# A nanobody against an Actinomycetaceae thioredoxin

A phenylalanine on a short helix lies in the middle of the site studied here, with another helix on one side and a pair of strands on the other. The target is a thioredoxin from Actinomycetaceae, and the binder is a nanobody. Every structure and verdict on binding below is computed, and none has been tested by experiment.

Target sequence: MATLEITTENLQDTIEKNDIVFLDFWADWCPPCRAFGPVFEAASREHPEMVFGKVDTESQPALAAAFKITSIPTLVAFRGGKQVFAQPGALNAQGLGRVIAEVAQ

Starting nanobody: EVQLVESGGGLVQPGGSLRLSCTASGMIHLILEMGWYRQAPGNQRELAATIDFQGIIKYADSVKGRFTISRDKNTVYLQMNSLKPEDTAVYYCHLEAILSSDRIPDYWGQGTQVTVSS

Backbone model:
Amino acid sequence: MATLEITTENLQDTIEKNDIVFLDFWADWCPPCRAFGPVFEAASREHPEMVFGKVDTESQPALAAAFKITSIPTLVAFRGGKQVFAQPGALNAQGLGRVIAEVAQ
Amino acid sequence: EVQLVESGGGLVQPGGSLRLSCTASGMIHLILEMGWYRQAPGNQRELAATIDFQGIIKYADSVKGRFTISRDKNTVYLQMNSLKPEDTAVYYCHLEAILSSDRIPDYWGQGTQVTVSS
Repeated sequence: MATLEITTENLQDTIEKNDIVFLDFWADWCPPCRAFGPVFEAASREHPEMVFGKVDTESQPALAAAFKITSIPTLVAFRGGKQVFAQPGALNAQGLGRVIAEVAQ
Repeated sequence: EVQLVESGGGLVQPGGSLRLSCTASGMIHLILEMGWYRQAPGNQRELAATIDFQGIIKYADSVKGRFTISRDKNTVYLQMNSLKPEDTAVYYCHLEAILSSDRIPDYWGQGTQVTVSS
């Protein structure tokens, strides 16, 4: 399914009520973010049992601060309500696939 | 605005147990961290246990293995087992939260006395 917009109002419920959640911290002015976006969206369709959330750092500065985001894009993953992964940088489909497999194991 | 309601303190003998609770109420978008700090007479306030929204739990070395922190929504619990006289202190609930897109304040409870005495 398509990606979910994440805000301060829905982040807590999202990570608590879903087993696996990926977060893409991005901004419209960020060329690597625009390159990663389609890769992230494709993965969301391949894994309908997982949540793929997008955090717009321009509209969600408090979330960017809470996660200590210093560069974008940054990929974060939660499993069972706990953060288990964080990595700055755009990934290609193969790289994202490896991360998804690692988080799911 | 945001309020913290604490409970669970008291007087126990060495080796006993207590369970503290703290409930945050008000318009909170995201709880970043909740937990307990303690202050014995003549000492500075020190961390006892915290749990954050990422699932990271921190304990003071002096309580590891004896205290267990957990959180259910807006309530944090501290299970205190195998209590020692040196655990005697006022325990203050602490909350760091996001209230709006750009406000991240912190709050302190009034404190709950825990006394461990034979």

Residues are numbered sequentially along each chain, without an antibody numbering scheme. Replacements are always in the binder, and each mutant is compared with the parent, the best design so far.

## Around the target's Ala62 and Ala66

What happens when Phe53Met and Ser101Leu come together? Phe53, in CDR2, rests against the target's Ala66, Phe67 and Phe78, while Ser101, in CDR3, shares a backbone hydrogen bond with its Ala62. The mutant is predicted to bind much more weakly. No reliable pose emerges, and this pair alone cannot tell us which replacement is responsible.

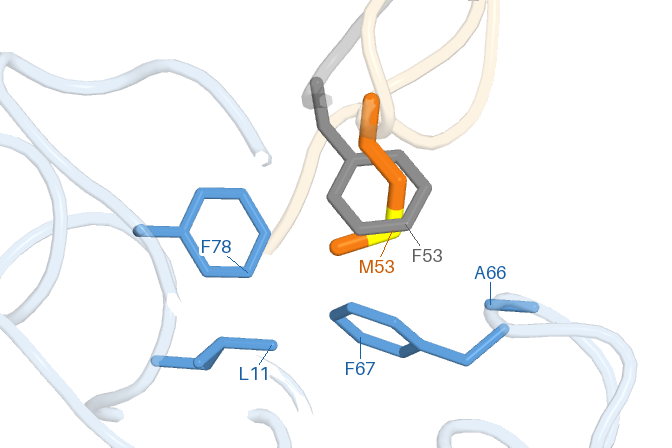
Phe53Met beside the target's Leu11, Ala66, Phe67 and Phe78, with the old side chain gray, the new one orange and target residues blue. The close-ups each come from a single predicted structure, whose polar contacts are dashed; the text goes by what most predictions agree on, which may be fewer bonds.

How does Ile98Trp fare in CDR3? The isoleucine lies against the target's Thr8 and Ala62. The prediction puts this mutant far behind. It cannot be placed with confidence, perhaps because the indole ring is too bulky for that space.

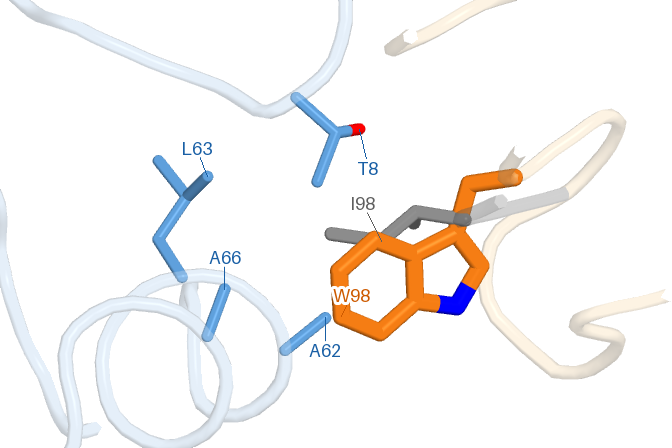
Ile98Trp with the target's Thr8, Ala62, Leu63 and Ala66.

What does Leu32Arg do in CDR1? The leucine touches the target's Ala66. The modelled interaction gets weaker. Arginine keeps that contact and the binder's Phe53 reaches the target's Leu11, but an alanine offers the new charge no partner, which may explain the loss.

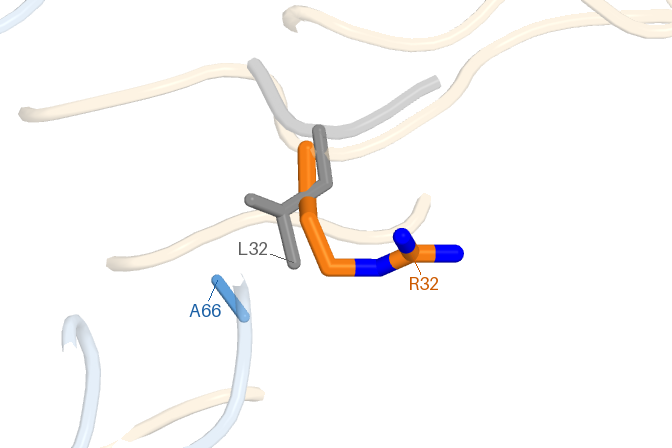
Leu32Arg next to the target's Ala66.

## The rim of the site

What follows from Gly55Gln in CDR2? The glycine only grazes the target's Lys82. Predicted binding is about the same, so the parent stays. Glutamine meets the target's Gly81 and Lys82 and hydrogen-bonds to the Gly81 backbone. At an exposed edge, such a bond may do little more than replace one to water.

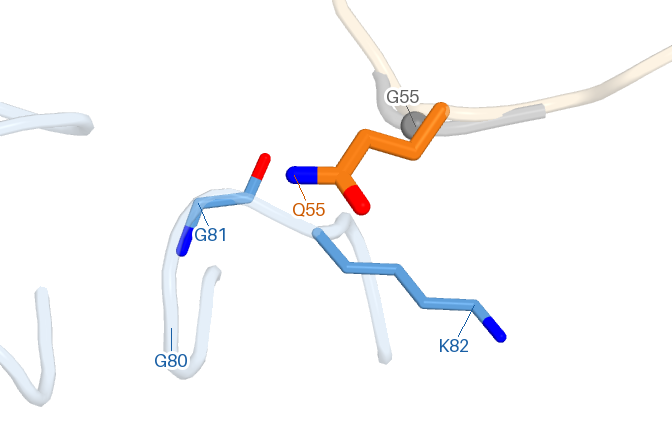
Gly55Gln with the target's Gly80, Gly81 and Lys82.

And if Gly55Gln is paired with Ser101Leu? The parent has the glancing contact with the target's Lys82 and the backbone bond to its Ala62. Again the prediction hardly moves, and neither replacement is kept. Gln55 repeats its contacts, while Leu101 loses the bond and merely brushes target residues Ser59 to Ala62. Leucine thus seems tolerated here, which casts suspicion on Met53 in the first mutant.

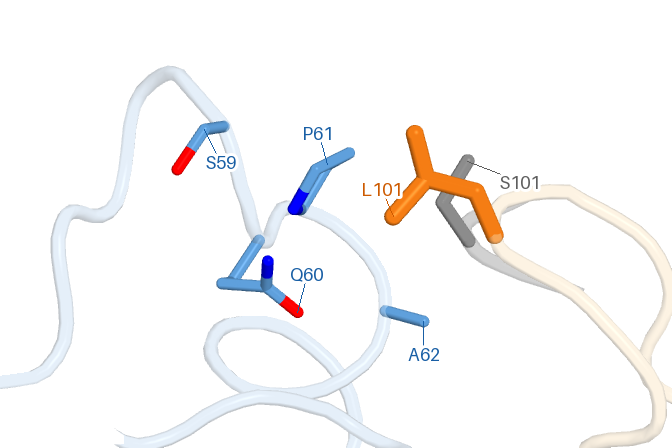
Ser101Leu beside the target's Ser59, Gln60, Pro61 and Ala62.

What is the effect of His29Asn in CDR1? The histidine hydrogen-bonds to the target's Thr8 and sits against Thr8 and Glu9. This mutant is predicted to bind more tightly and becomes the parent. Asparagine makes the same contacts, so they do not explain the gain, though a smaller polar group may fit this loop more easily.

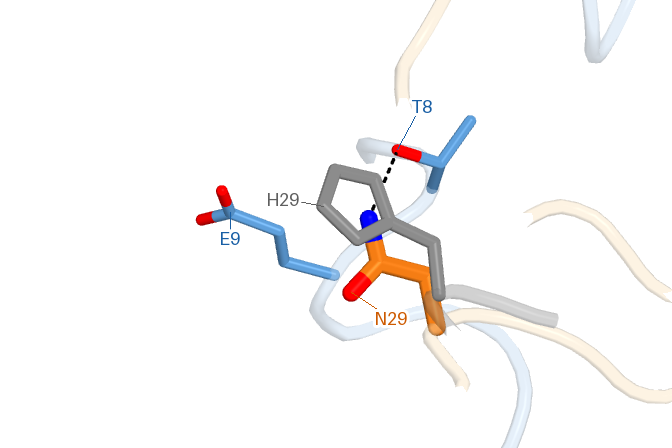
His29Asn with the target's Thr8 and Glu9.

## CDR1 and CDR2 on the helices and strands

How do Leu30Pro and Phe53Met behave together? Leu30, in CDR1, leans on the target's Leu11 and Gln12, and Phe53 on its Ala66, Phe67 and Phe78. The pair is predicted to destabilize the complex severely. No dependable pose is found. Proline could distort the loop and methionine lacks a flat ring, but their effects cannot be separated.

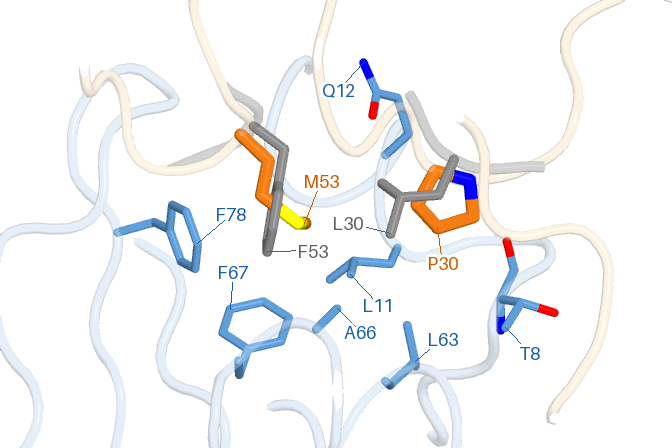
Phe53Met and Leu30Pro among the target's Leu11, Gln12, Ala66, Phe67 and Phe78.

What about Phe53Trp on its own? The parent's ring covers the same three nonpolar target residues. The mutant is expected to be a weaker binder. Tryptophan holds Phe67 and Phe78 but leaves Ala66. The binder's Leu30 also parts from the target's Leu11, and the backbone-mediated hydrogen bonds from binder Ile31 to target Gln12 and from binder Gln54 to target Gln83 disappear. Although Ser101 picks up contacts with the target's Gln60 and Ala62, the larger ring seems to push the binder out of register.

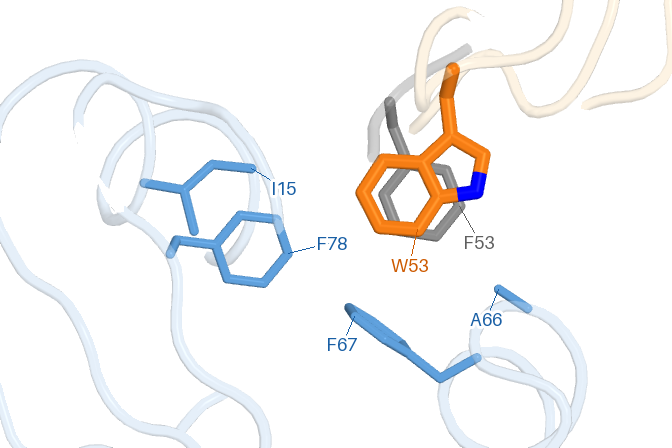
Phe53Trp with the target's Ile15, Ala66, Phe67 and Phe78.

Where do Asn29Leu and Gln54Lys lead? Asn29 bonds to the target's Thr8 and touches Glu9. Gln54, in CDR2, lies against the target's Gln83, with one hydrogen bond between backbones and another involving a side chain. The mutant comes out behind in the prediction. Leu29 retains only packing against Thr8. Lys54 keeps the backbone bond and touches the target's Phe67 and Gln83, but loses the second bond, while Phe53 slips off the target's Phe78. Either lost hydrogen bond could contribute.

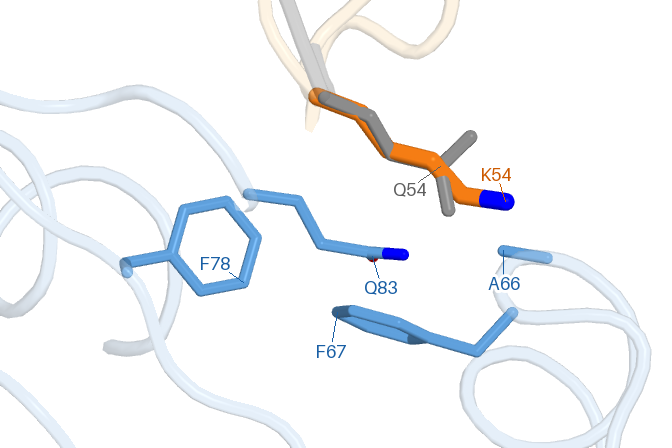
Gln54Lys with the target's Ala66, Phe67, Phe78 and Gln83.

What does Leu30Phe bring? The leucine nestles against the target's Leu11 and Gln12. Binding is predicted to be weaker in this parent. Phenylalanine touches the same two residues, so the contacts leave the result unexplained.

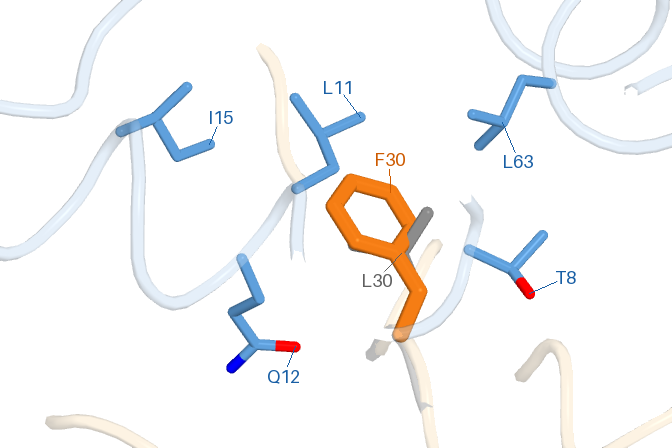
Leu30Phe beside the target's Thr8, Leu11, Gln12, Ile15 and Leu63.

## The CDR3 flank and the nonpolar centre

Does Ile104Thr, in CDR3, make a difference? The isoleucine touched the target's Ala62 in the starting design but has no lasting contact in the present parent. The modelled interaction gets stronger, and Thr104 is carried forward. Threonine has no steady target contact either, so any benefit is probably indirect, perhaps through the loop's shape or reduced exposure of nonpolar surface.

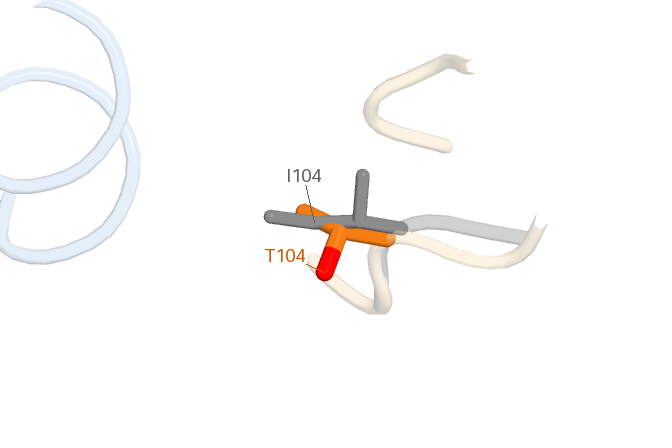
Ile104Thr, with no target residue close enough to be drawn.

What does Gln54Lys do alone? The glutamine still has both hydrogen bonds to the target's Gln83. The replacement is predicted to destabilize the complex. As before, lysine keeps the backbone bond and touches the target's Phe67 and Gln83, and this time Phe53 also reaches its Leu11. These contacts apparently fail to make up for the missing second bond.

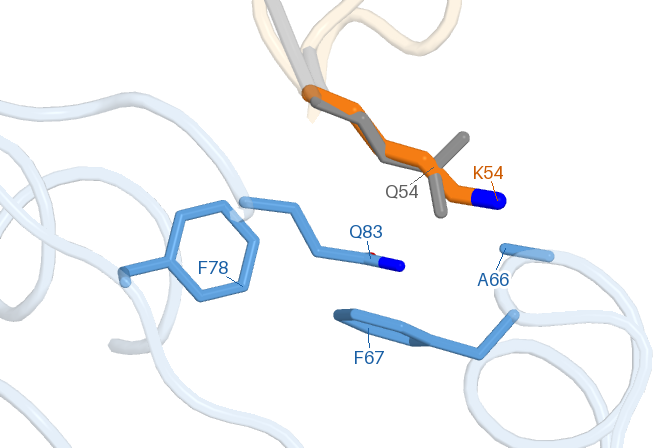
Gln54Lys near the target's Ala66, Phe67, Phe78 and Gln83.

How is Leu30Asp received? The leucine again sits on the target's Leu11 and Gln12. This mutant is expected to be a far weaker binder. Its pose is uncertain, and a likely reason is the cost of stripping water from a carboxylate beside Leu11.

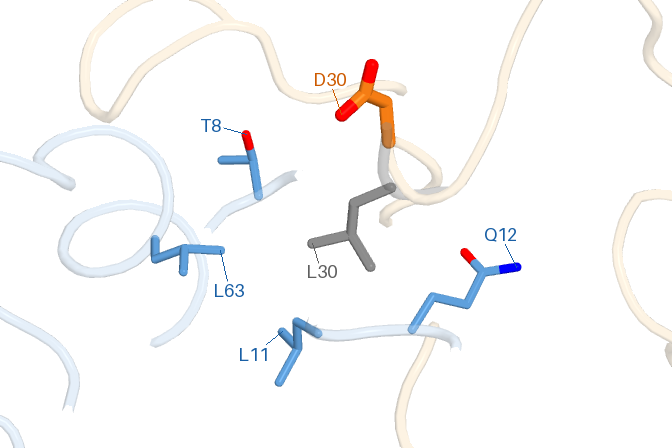
Leu30Asp, laid onto the earlier design's pose, with the target's Thr8, Leu11, Gln12 and Leu63.

What comes of Phe53Tyr? In this parent the ring contacts the target's Ala66 and Phe67. The modelled interaction gets much weaker. No convincing pose remains. Tyrosine adds only a hydroxyl, which suggests that this nonpolar spot has neither room nor a bonding partner for it.

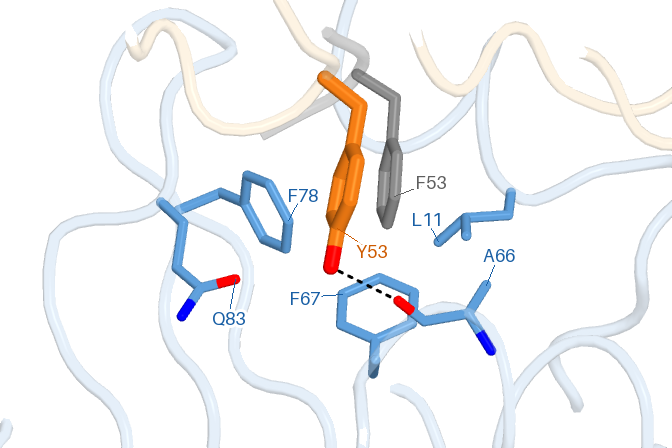
Phe53Tyr with the target's Leu11, Ala66, Phe67, Phe78 and Gln83.

And Phe53Leu? It replaces the same ring on the target's Ala66 and Phe67. The mutant falls far behind in the prediction. Leucine touches only Phe67, which the binder's Gln54 now also meets. Further off, Asn29 loses the target's Thr8 and Ile98 loses its Ala62. Nonpolar character alone seems insufficient, and phenylalanine's shape probably seats the whole binder.

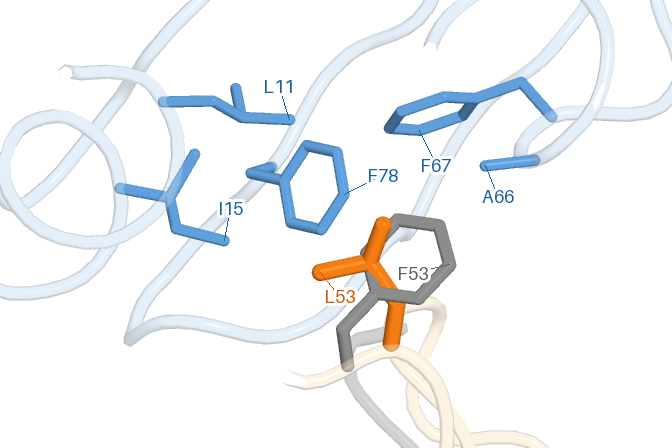
Phe53Leu with the target's Leu11, Ile15, Ala66, Phe67 and Phe78.

## Across the three loops

What happens when Leu30Phe is combined with Ser101Asp? Leu30 contacts the target's Leu11 and Gln12, while Ser101 by now has no steady partner. The pair is predicted to stabilize the complex, and both replacements enter the parent. Phe30 keeps the leucine's contacts and Asp101 makes no stable ones, but the binder's neighbouring Asp102 settles against the target's Ala62. A shift in CDR3 may help. Still, Ser101Asp is untested alone, and the earlier Leu30Phe mutant lacked Thr104, so neither replacement can take the credit.

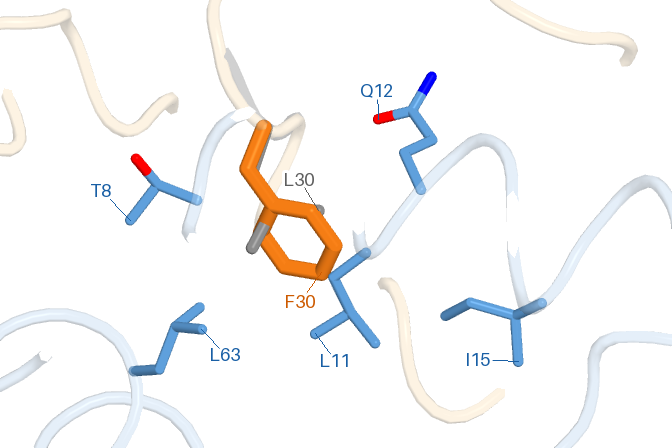
Leu30Phe with the target's Thr8, Leu11, Gln12, Ile15 and Leu63.

Does Asp52Asn, in CDR2, matter? The aspartate has no persistent contact with the target. Predicted binding is essentially unchanged, and the parent stands. Asparagine finds no partner either, so the charge here seems to count for little.

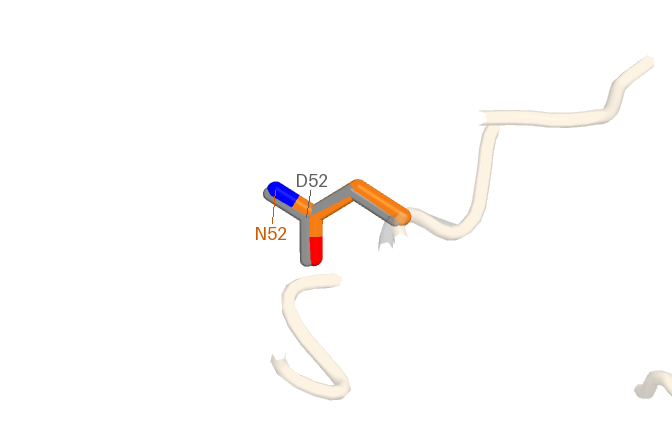
Asp52Asn, with no target residue near enough to be shown.

## The interface as a whole

The best design carries His29Asn, Leu30Phe, Ser101Asp and Ile104Thr. It has a confidently modelled interface and is predicted to bind much more tightly than the starting nanobody.

Final nanobody: EVQLVESGGGLVQPGGSLRLSCTASGMINFILEMGWYRQAPGNQRELAATIDFQGIIKYADSVKGRFTISRDKNTVYLQMNSLKPEDTAVYYCHLEAILSDDRTPDYWGQGTQVTVSS

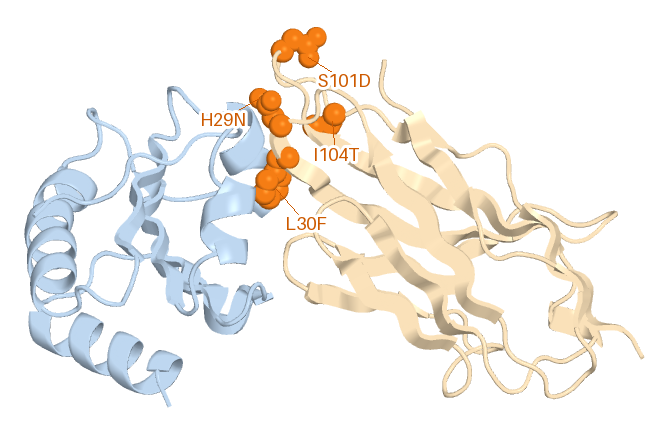
The final complex, with the target pale blue, the binder pale orange and side chains that differ from the start as orange spheres.

The predictions favor phenylalanine at binder position 53, set against the target's Ala66, Phe67 and Phe78. Tryptophan, tyrosine and leucine all do worse, as do both mutants containing methionine. Beside it they favor Gln54, doubly hydrogen-bonded to the target's Gln83, over lysine.

In CDR1 they favor a small polar asparagine at 29 for the target's Thr8, and a nonpolar side chain at 30 for its Leu11 and Gln12, with leucine or phenylalanine depending on context. The backbone bond from Ile31 to the target's Gln12 and the salt bridge from framework Arg71 to its Glu16 appear in both the starting and final designs, though neither position is varied.

In CDR3 they favor Ile98 against the target's Thr8 and Ala62, and accept polar residues at 101 and 104, which have no steady target contact in the final design. They give no reward for the extra rim contacts at 55, and they argue against tryptophan at 98 and against a charge at 30 or 32, where the binder meets nonpolar target side chains.